The target was a type II toxin-antitoxin system HicB family antitoxin from Lactobacillaceae, possibly a single domain of it.

Target sequence: MKQDIVTYPVILTEYNDELGHYYVVTSPNIKGLVTDGETITEALFNVKDAIATMLIGIKYPKVQDPRKWRLEKDQQTSWVTVNMTK

Starting nanobody (VHH) binder, numbered sequentially along the chain: QVQLVESGGGLVQPGGSLRLSCAASGFPISKYFMSWVRQAPGEGFEWVSSILRKGRTFDGDSAKGRFTTSRDDAKNTLYLQMSNLQPEDTGVYYCATNKNFVFPGFADSWGQGTQVTVSS

In silico complex, binder last:
């Protein structure tokens, strides 16, 4: 069995607005990726599934260096490891 | 099973307004990412807008300032209110859903689409 494990950097944006307190996850490395969660842990868990879904049937994007990304206020980066072997 | 049925399309004059509906069944739309996507004749799919499970909306460039996405969780229906329509907005408008939000070219389920034609 070949393992197919990929790791991508993502951006967490914190919101505290009329919809409550939550995080949205996007990534300049994976265009169109968006998911959310009520905690950082939940949002990162959800983005793992989103990345796995987005990558089915396409050539995996080259992993970028998130230190080169321009972050706005209330944003932070994190790394997400996804097992595509499924 | 999951079913998405778009309605509300039609012929409208430039500058006009139209409200599209997407009736969903088989799942609660508040627990999924919902999107509007359109396709002009001979073109690829263009992402119009999305609404996240929490209700925050994200708009594509073509939608900003003119289109509003909303949902009615009690009716399990997604809406697209379009205003100041132009001929470039002509196309088939699809409702799409994802367990995780992923736009252009991917969705877990698609509706069959509703035709919007903007012509004088």
């Amino acid at each position: 069995m070949k393992q197919d494990i990929v790791t991508y950097p993502v951006i967490l944006t914190e919101y505290n607005d009329e919809l409550g307190h939550y995080y949205v996850v996007t990534s300049p490395n994976i265009k169109g990726l968006v998911t959310d969660g009520e905690t950082i842990t939940e949002a990162l868990f959800n983005v793992k599934d989103a990345i796995a879904t987005m990558l089915i049937g396409i050539k995996y994007p080259k992993v970028q260096d998130p230190r080169k990304w321009r972050l706005e206020k209330d944003q932070q980066t994190s790394w997400v490891t996804v097992n595509m072997t499924k | 099973q999951v079913q998405l049925v778009e309605s509300g399309g039609g012929l409208v004059q430039p500058g006009g307004s139209l409200r599209l509906s997407c009736a969903a069944s088989g799942f609660p739309i508040s627990k999924y990412f919902m999107s509007w996507v359109r396709q002009a004749p001979g073109e690829g799919f263009e992402w119009v807008s999305s609404i996240l499970r929490k209700g925050r909306t994200f708009d594509g460039d073509s939608a900003k300032g003119r289109f509003t996405t909303s949902r009615d969780d009690a009716k399990n229906t997604l809406y697209l209110q379009m205003s100041n329509l132009q001929p470039e907005d002509t196309g088939v408008y699809y409702c799409a859903t994802n367990k995780n939000f992923v736009f252009p070219g991917f969705a877990d389920s698609w509706g069959q689409g509703t035709q919007v034609t903007v012509s004088s």

Every structure and binding outcome here came from computation rather than experiment.

The first design made the changes K54L and R56I in CDR2 and N100H and D108H in CDR3, and predicted binding fell sharply from that of the parent, the best design so far. The binder's Lys54 and Arg56 had formed salt bridges with the target's Glu38 and Asp17, and its Asn100 had hydrogen-bonded to the target's Asp49. Leucine and isoleucine cannot form salt bridges, but with no reliable pose, the loss could not be traced to one change.

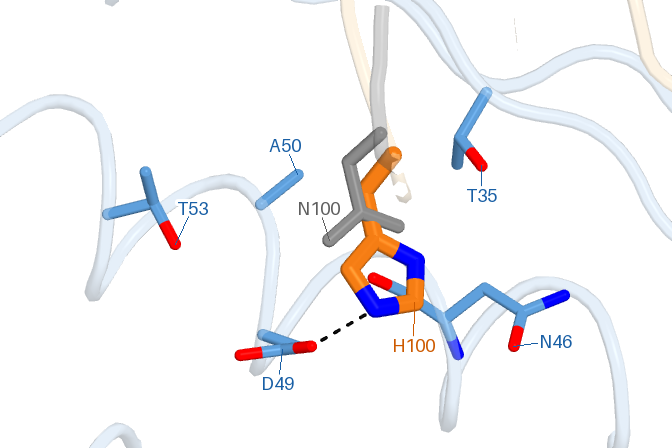
N100H near Asn46, Asp49 and Thr53, with the old side chain gray, the new one orange and target residues blue. Throughout, dashed lines are the polar contacts of just the one model drawn; the discussion ignores those that don't recur across predictions.

Versus the parent, a design with F33Y, R53Y, F58Y and F103N was predicted to bind worse. Phe33 in CDR1 had rested on the target's Thr35 and Asp36, while in CDR2 Arg53 had paired with that aspartate and Phe58 had covered the target's Val24. Losing the charge pair or adding hydroxyls to the rings may have hurt, though the model settled on no clear arrangement.

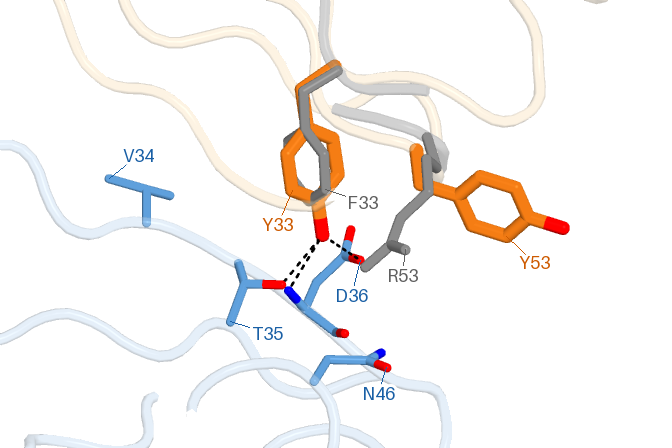
F33Y and R53Y near target Val34, Thr35 and Asp36.

Given F33I, K54N, F103L and P104A, the binder was expected to bind better. In a shifted pose, Ile33 kept the contact with the target's Thr35, and Asn54 lay against the target's Leu19 instead of Tyr22 and Glu38. The binder's Arg56 now packed on the target's Tyr22, while its Leu52 left Val24 and Val34. Neither new CDR3 residue made steady contact. The Glu38 salt bridge was evidently dispensable, though no single change could be credited. This design became the parent.

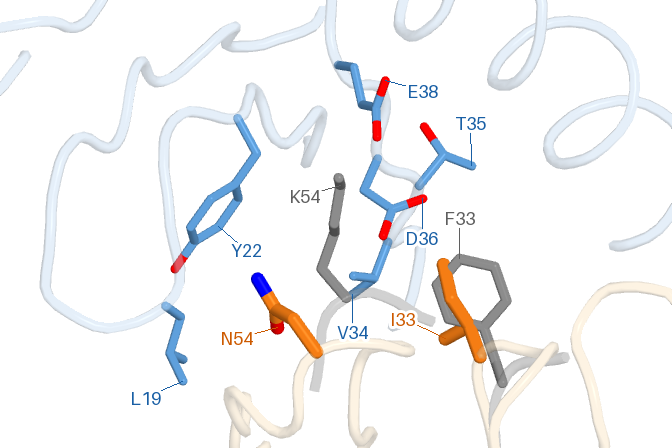
K54N and F33I near target Leu19, Tyr22, Thr35 and Glu38.

The CDR2 pair L52M and F58L brought a steep drop in predicted affinity. Phe58 had spanned the target's Tyr15, Val24 and Val34, whereas Leu58 only grazed Val24. As the pose moved, Met52 settled on that valine, away from the target's Asp36, where Leu52 had rested. The smaller leucine probably covered this hydrophobic patch less well than the ring.

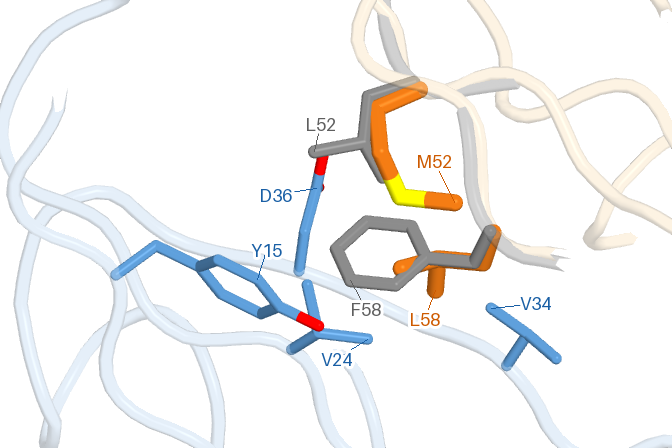
F58L and L52M near target Tyr15, Val24 and Val34, with the old binder laid onto the new pose.

With R53K, N54Q, R56E and F101Y, binding was expected to decrease greatly relative to the parent. The binder's Arg53 and Arg56 had paired with the target's Asp36 and Asp17. Lysine kept the first charge with different geometry, and glutamate reversed the second, but no dependable pose emerged to show what mattered.

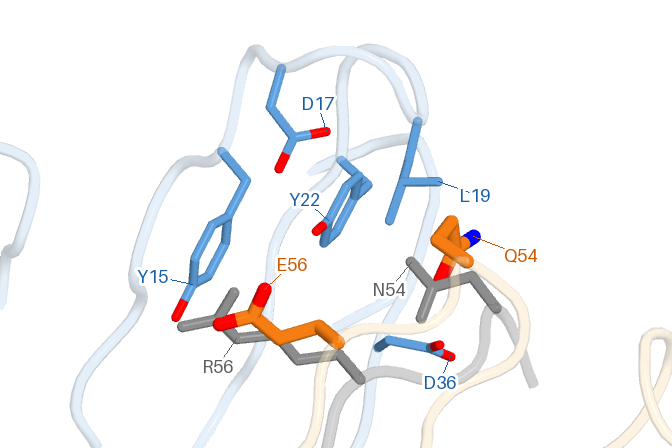
R56E and N54Q near target Tyr15, Asp17, Leu19 and Tyr22.

Following I33F, R56G and F101S, predicted binding was much reduced. Glycine removed the side chain that had lain on the target's Tyr15 and Tyr22, and the bulkier phenylalanine returned to the position facing the target's Thr35. Phe101 in CDR3 had only brushed the target's Thr53. The variant's placement was too uncertain to separate these effects.

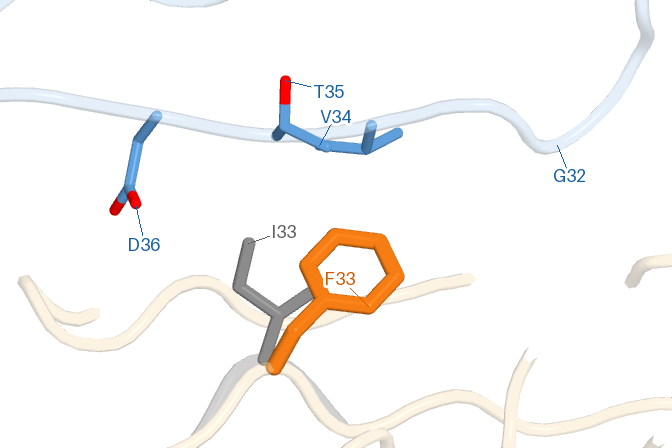
I33F near target Val34, Thr35 and Asp36, with the variant laid onto the parent's pose.

For R56K with F58P, the predicted trend in binding was steeply downward, and the complex could not be modelled with confidence. Lysine preserved the charge that had faced the target's Asp17. Proline, however, removed the ring from the target's Tyr15, Val24 and Val34 and may have distorted the CDR2 backbone.

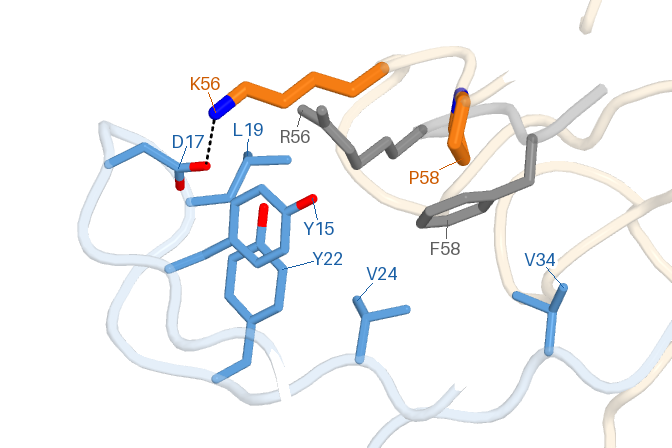
R56K and F58P near target Tyr15, Asp17, Val24 and Val34.

Against the parent, F58L with N98D was computed to bind worse. The pose shifted, and Leu58 only skimmed the target's Tyr15, Val24 and Val34. Asp98 in CDR3 came loosely against the target's Val34, Thr35 and Ala50, none of which could offset its charge. Either change might have outweighed the new packing of the binder's Ile33 on Val34.

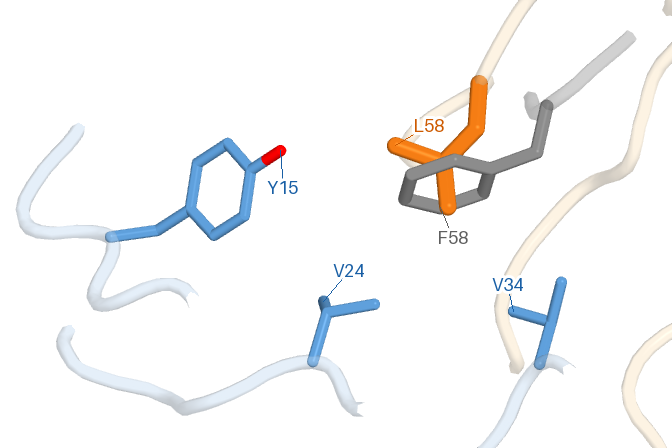
F58L near target Tyr15, Val24 and Val34.

A binder carrying N54S and R56E was expected to bind far worse. Ser54 made only glancing contact around the target's Leu19. Glu56 hydrogen-bonded to the target's Tyr15, replacing the arginine's tyrosine packing and Asp17 salt bridge. In the altered pose, the binder's Phe58 left the target's Val24, while Ile33 gained Val34 and Asp36. These contacts did not show which change was responsible.

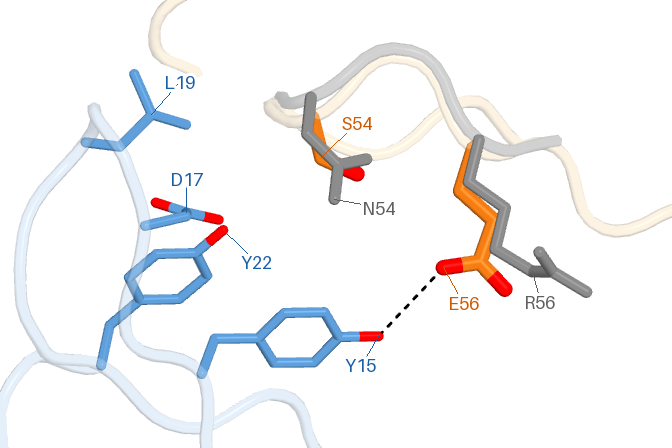
R56E and N54S near target Tyr15, Asp17 and Leu19, with the old binder laid onto the new pose.

The combination N54A, R56I, L103S and A104L lowered predicted affinity. The binder shifted, with Ala54 meeting the target's Tyr22 and Ile56 packing on both Tyr15 and Tyr22 without a salt bridge. In CDR3, Ser103 reached the target's Met54 and Leu104 brushed Gly32. Nonpolar side chains thus fitted against the tyrosines but could offer their hydroxyls no hydrogen bond, one possible cost.

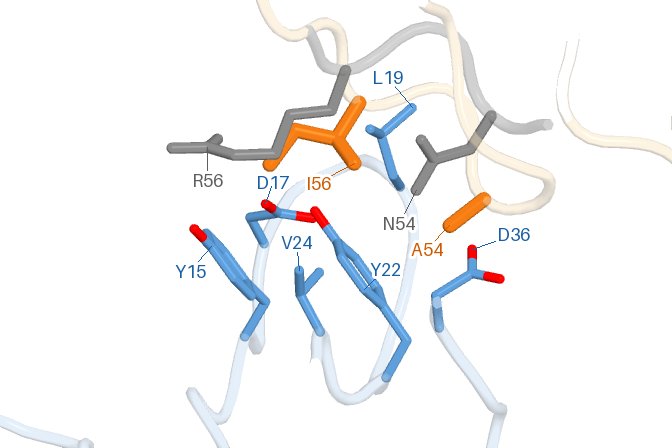
R56I and N54A near target Tyr15, Asp17, Leu19 and Tyr22.

Once S50F, N54I, F101S and V102N were introduced, binding was expected to fall far below the parent's. Ser50 in CDR2 had lightly touched the target's Gly32 and Val34, Asn54 had packed on its Leu19, and the two CDR3 residues had grazed its Thr53. The changes made CDR2 more hydrophobic and CDR3 more polar, but without a trustworthy pose the cause stayed open.

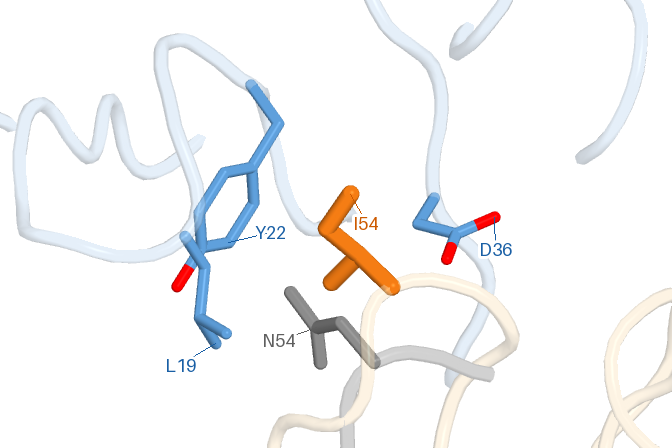
N54I near target Leu19, Tyr22 and Asp36.

After R56F, N98W and V102T, modelled binding was greatly weakened. Trp98 found the target's Thr35 and Ala50, and the binder's Asp61 gained a salt bridge with the target's Lys31. Yet Phe56 and Thr102 held no steady contact. The large tryptophan may have tilted the binder, drawing position 56 off the target's tyrosines.

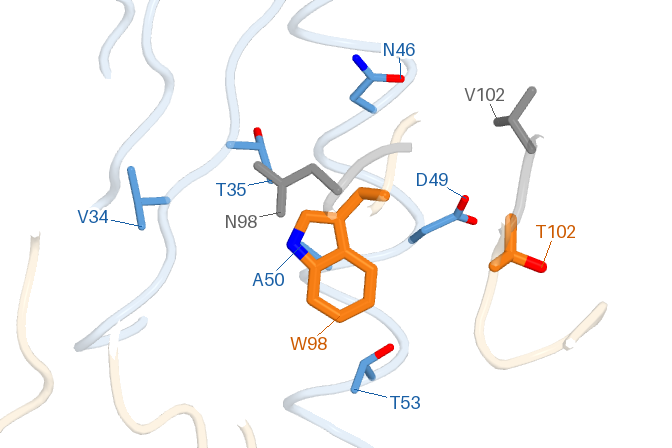
N98W and V102T near target Thr35, Ala50 and Thr53, with the old binder laid onto the new pose.

With L52I, N54D, R56K and F58Y, all in CDR2, predicted binding headed sharply downward, and no convincing pose was found. The replaced residues had together covered the target's Tyr15, Leu19, Tyr22, Val24, Val34 and Asp36. Each change looked conservative, but Asp54 put a negative charge near an acidic surface, and Ile52 moved a branch closer to the backbone.

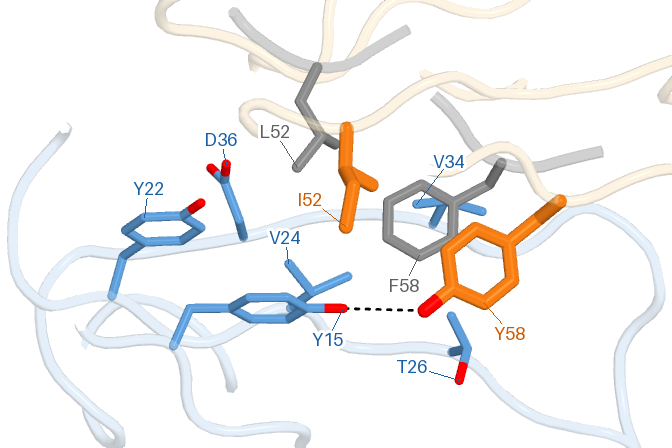
F58Y and L52I near target Tyr15, Val24, Val34 and Asp36.

Compared with the parent, N54Y with R56F was predicted to bind far worse. Tyr54 packed on the target's Tyr22, Asp36, Gly37 and Glu38 and formed a backbone hydrogen bond with Asp36, while Phe56 covered Tyr15, Tyr22 and Val24. The pose moved, the Asp17 salt bridge disappeared, and the binder's framework Trp47 left the target's Gly32. The extensive new packing gave little hint of so large a loss.

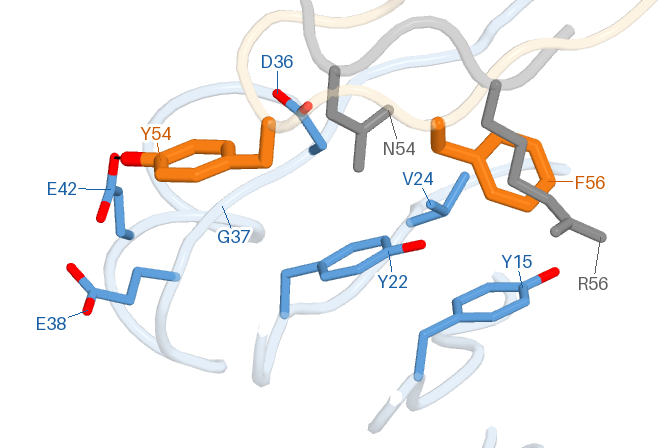
N54Y and R56F near target Tyr15, Tyr22, Asp36 and Glu38.

Given I33V, L52P, R53F and R56F, the binder was expected to bind much less well, and it could not be placed reliably. The phenylalanines removed the salt bridges to the target's Asp36 and Asp17, valine shortened the side chain on its Thr35, and proline may have strained CDR2.

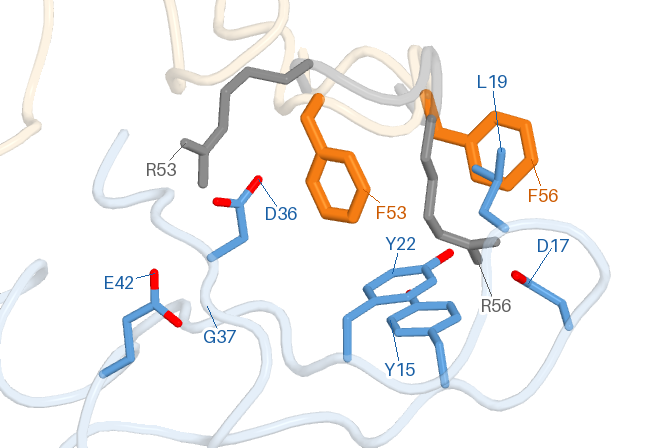
R56F and R53F near target Tyr15, Asp17, Tyr22 and Asp36.

The pair R56E and N98S raised predicted affinity. Glu56 hydrogen-bonded to the target's Tyr15, while Ser98, like the asparagine before it, made no steady contact. In the new pose, the binder's Ile33, Leu52 and Arg53 gained packing on the target's Val34, Val24 and Leu19, respectively, although Asn54 left Leu19 and Phe58 left Val24. The Asp17 salt bridge was therefore not essential. R56E had fared badly alongside N54S, so its effect seemed to depend on the accompanying changes. This design became the parent.

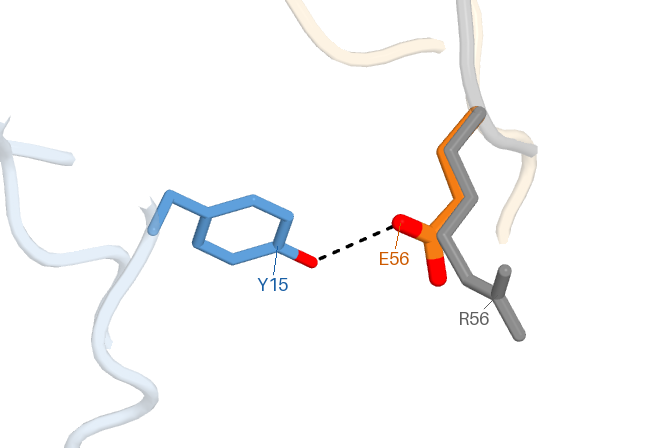
R56E near target Tyr15, with the old binder laid onto the new pose.

With I33P, S50G, F58L and A104L in place, binding was expected to decrease greatly. Ile33 had stretched across the target's Val34, Thr35 and Asp36, and Phe58 now lay on its Thr26 in the parent. Proline and leucine probably offered less packing surface, and glycine may have loosened CDR2, though no credible pose confirmed this.

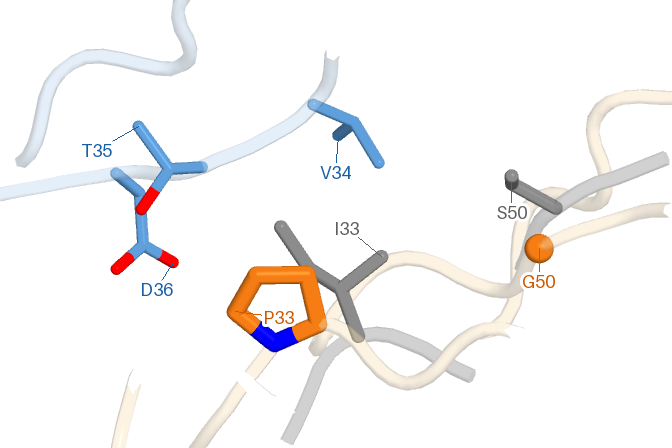
I33P and S50G near target Val34, Thr35 and Asp36.

Following S50Y, E56D and F101L, predicted binding was enhanced. Tyr50 packed on the target's Val34, which serine had hardly reached, while the shorter Asp56 kept only a light touch on the target's Tyr15. Leu101 traded the phenylalanine's packing on the target's Ala50, Thr53 and Met54 for a backbone hydrogen bond with Thr53. Covering the valine and adding that bond were plausible gains, though neither was tested alone. This design became the parent.

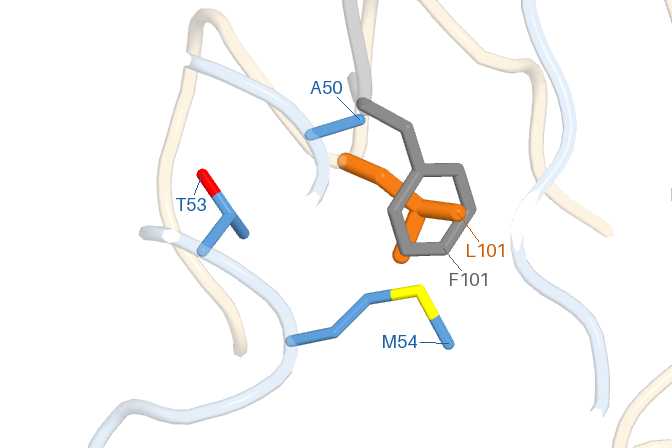
F101L near target Ala50, Thr53 and Met54.

For Y50S with G105E, the predicted direction was sharply downward. Ser50 again scarcely reached the target's Val34, although the binder's Phe58 regained Thr26. This supported a role for Tyr50, but Glu105, which made no steady contact, could also have disturbed CDR3 by replacing a flexible glycine.

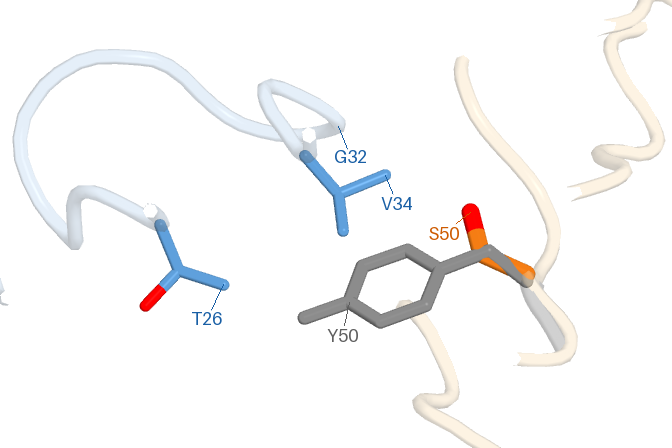
Y50S near target Thr26, Gly32 and Val34.

The best design overall carried F33I, S50Y, K54N, R56D, N98S, F101L, F103L and P104A. It had a confidently modelled interface and was predicted to bind far better than the starting nanobody.

Final sequence: QVQLVESGGGLVQPGGSLRLSCAASGFPISKYIMSWVRQAPGEGFEWVSYILRNGDTFDGDSAKGRFTTSRDDAKNTLYLQMSNLQPEDTGVYYCATSKNLVLAGFADSWGQGTQVTVSS

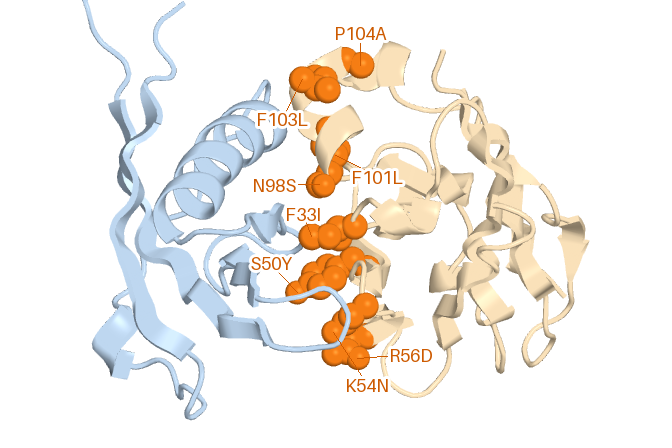
The final complex, with the target pale blue, the binder pale orange and side chains that differ from the start as orange spheres.

The predictions favored hydrophobic cover for the target's strands and adjoining loop: the binder's Ile33 across Val34, Thr35 and Asp36, Tyr50 on Val34, Leu52 on Tyr15 and Val24, and framework Trp47 on Lys31 and Gly32. The target's polar groups suited specific partners, with the binder's Arg53 pairing with Asp36 while packing on Leu19, and its small amide Asn54 hydrogen-bonding to Asp17 and Tyr22. On the target's helix, the favored CDR3 had medium-sized aliphatic residues, Leu101 making a backbone hydrogen bond with Thr53 and Val102 packing on Asp49. Binder position 56 could carry an acid, given suitable accompanying changes.

The predictions disfavored designs that introduced proline into CDR1 or CDR2, put large rings at binder positions 54 or 56, or replaced Leu52, Arg53, Asn54 or Phe58, even though Phe58 was not a main contact in the final complex. Because changes always came in groups, these preferences described combinations more firmly than single residues.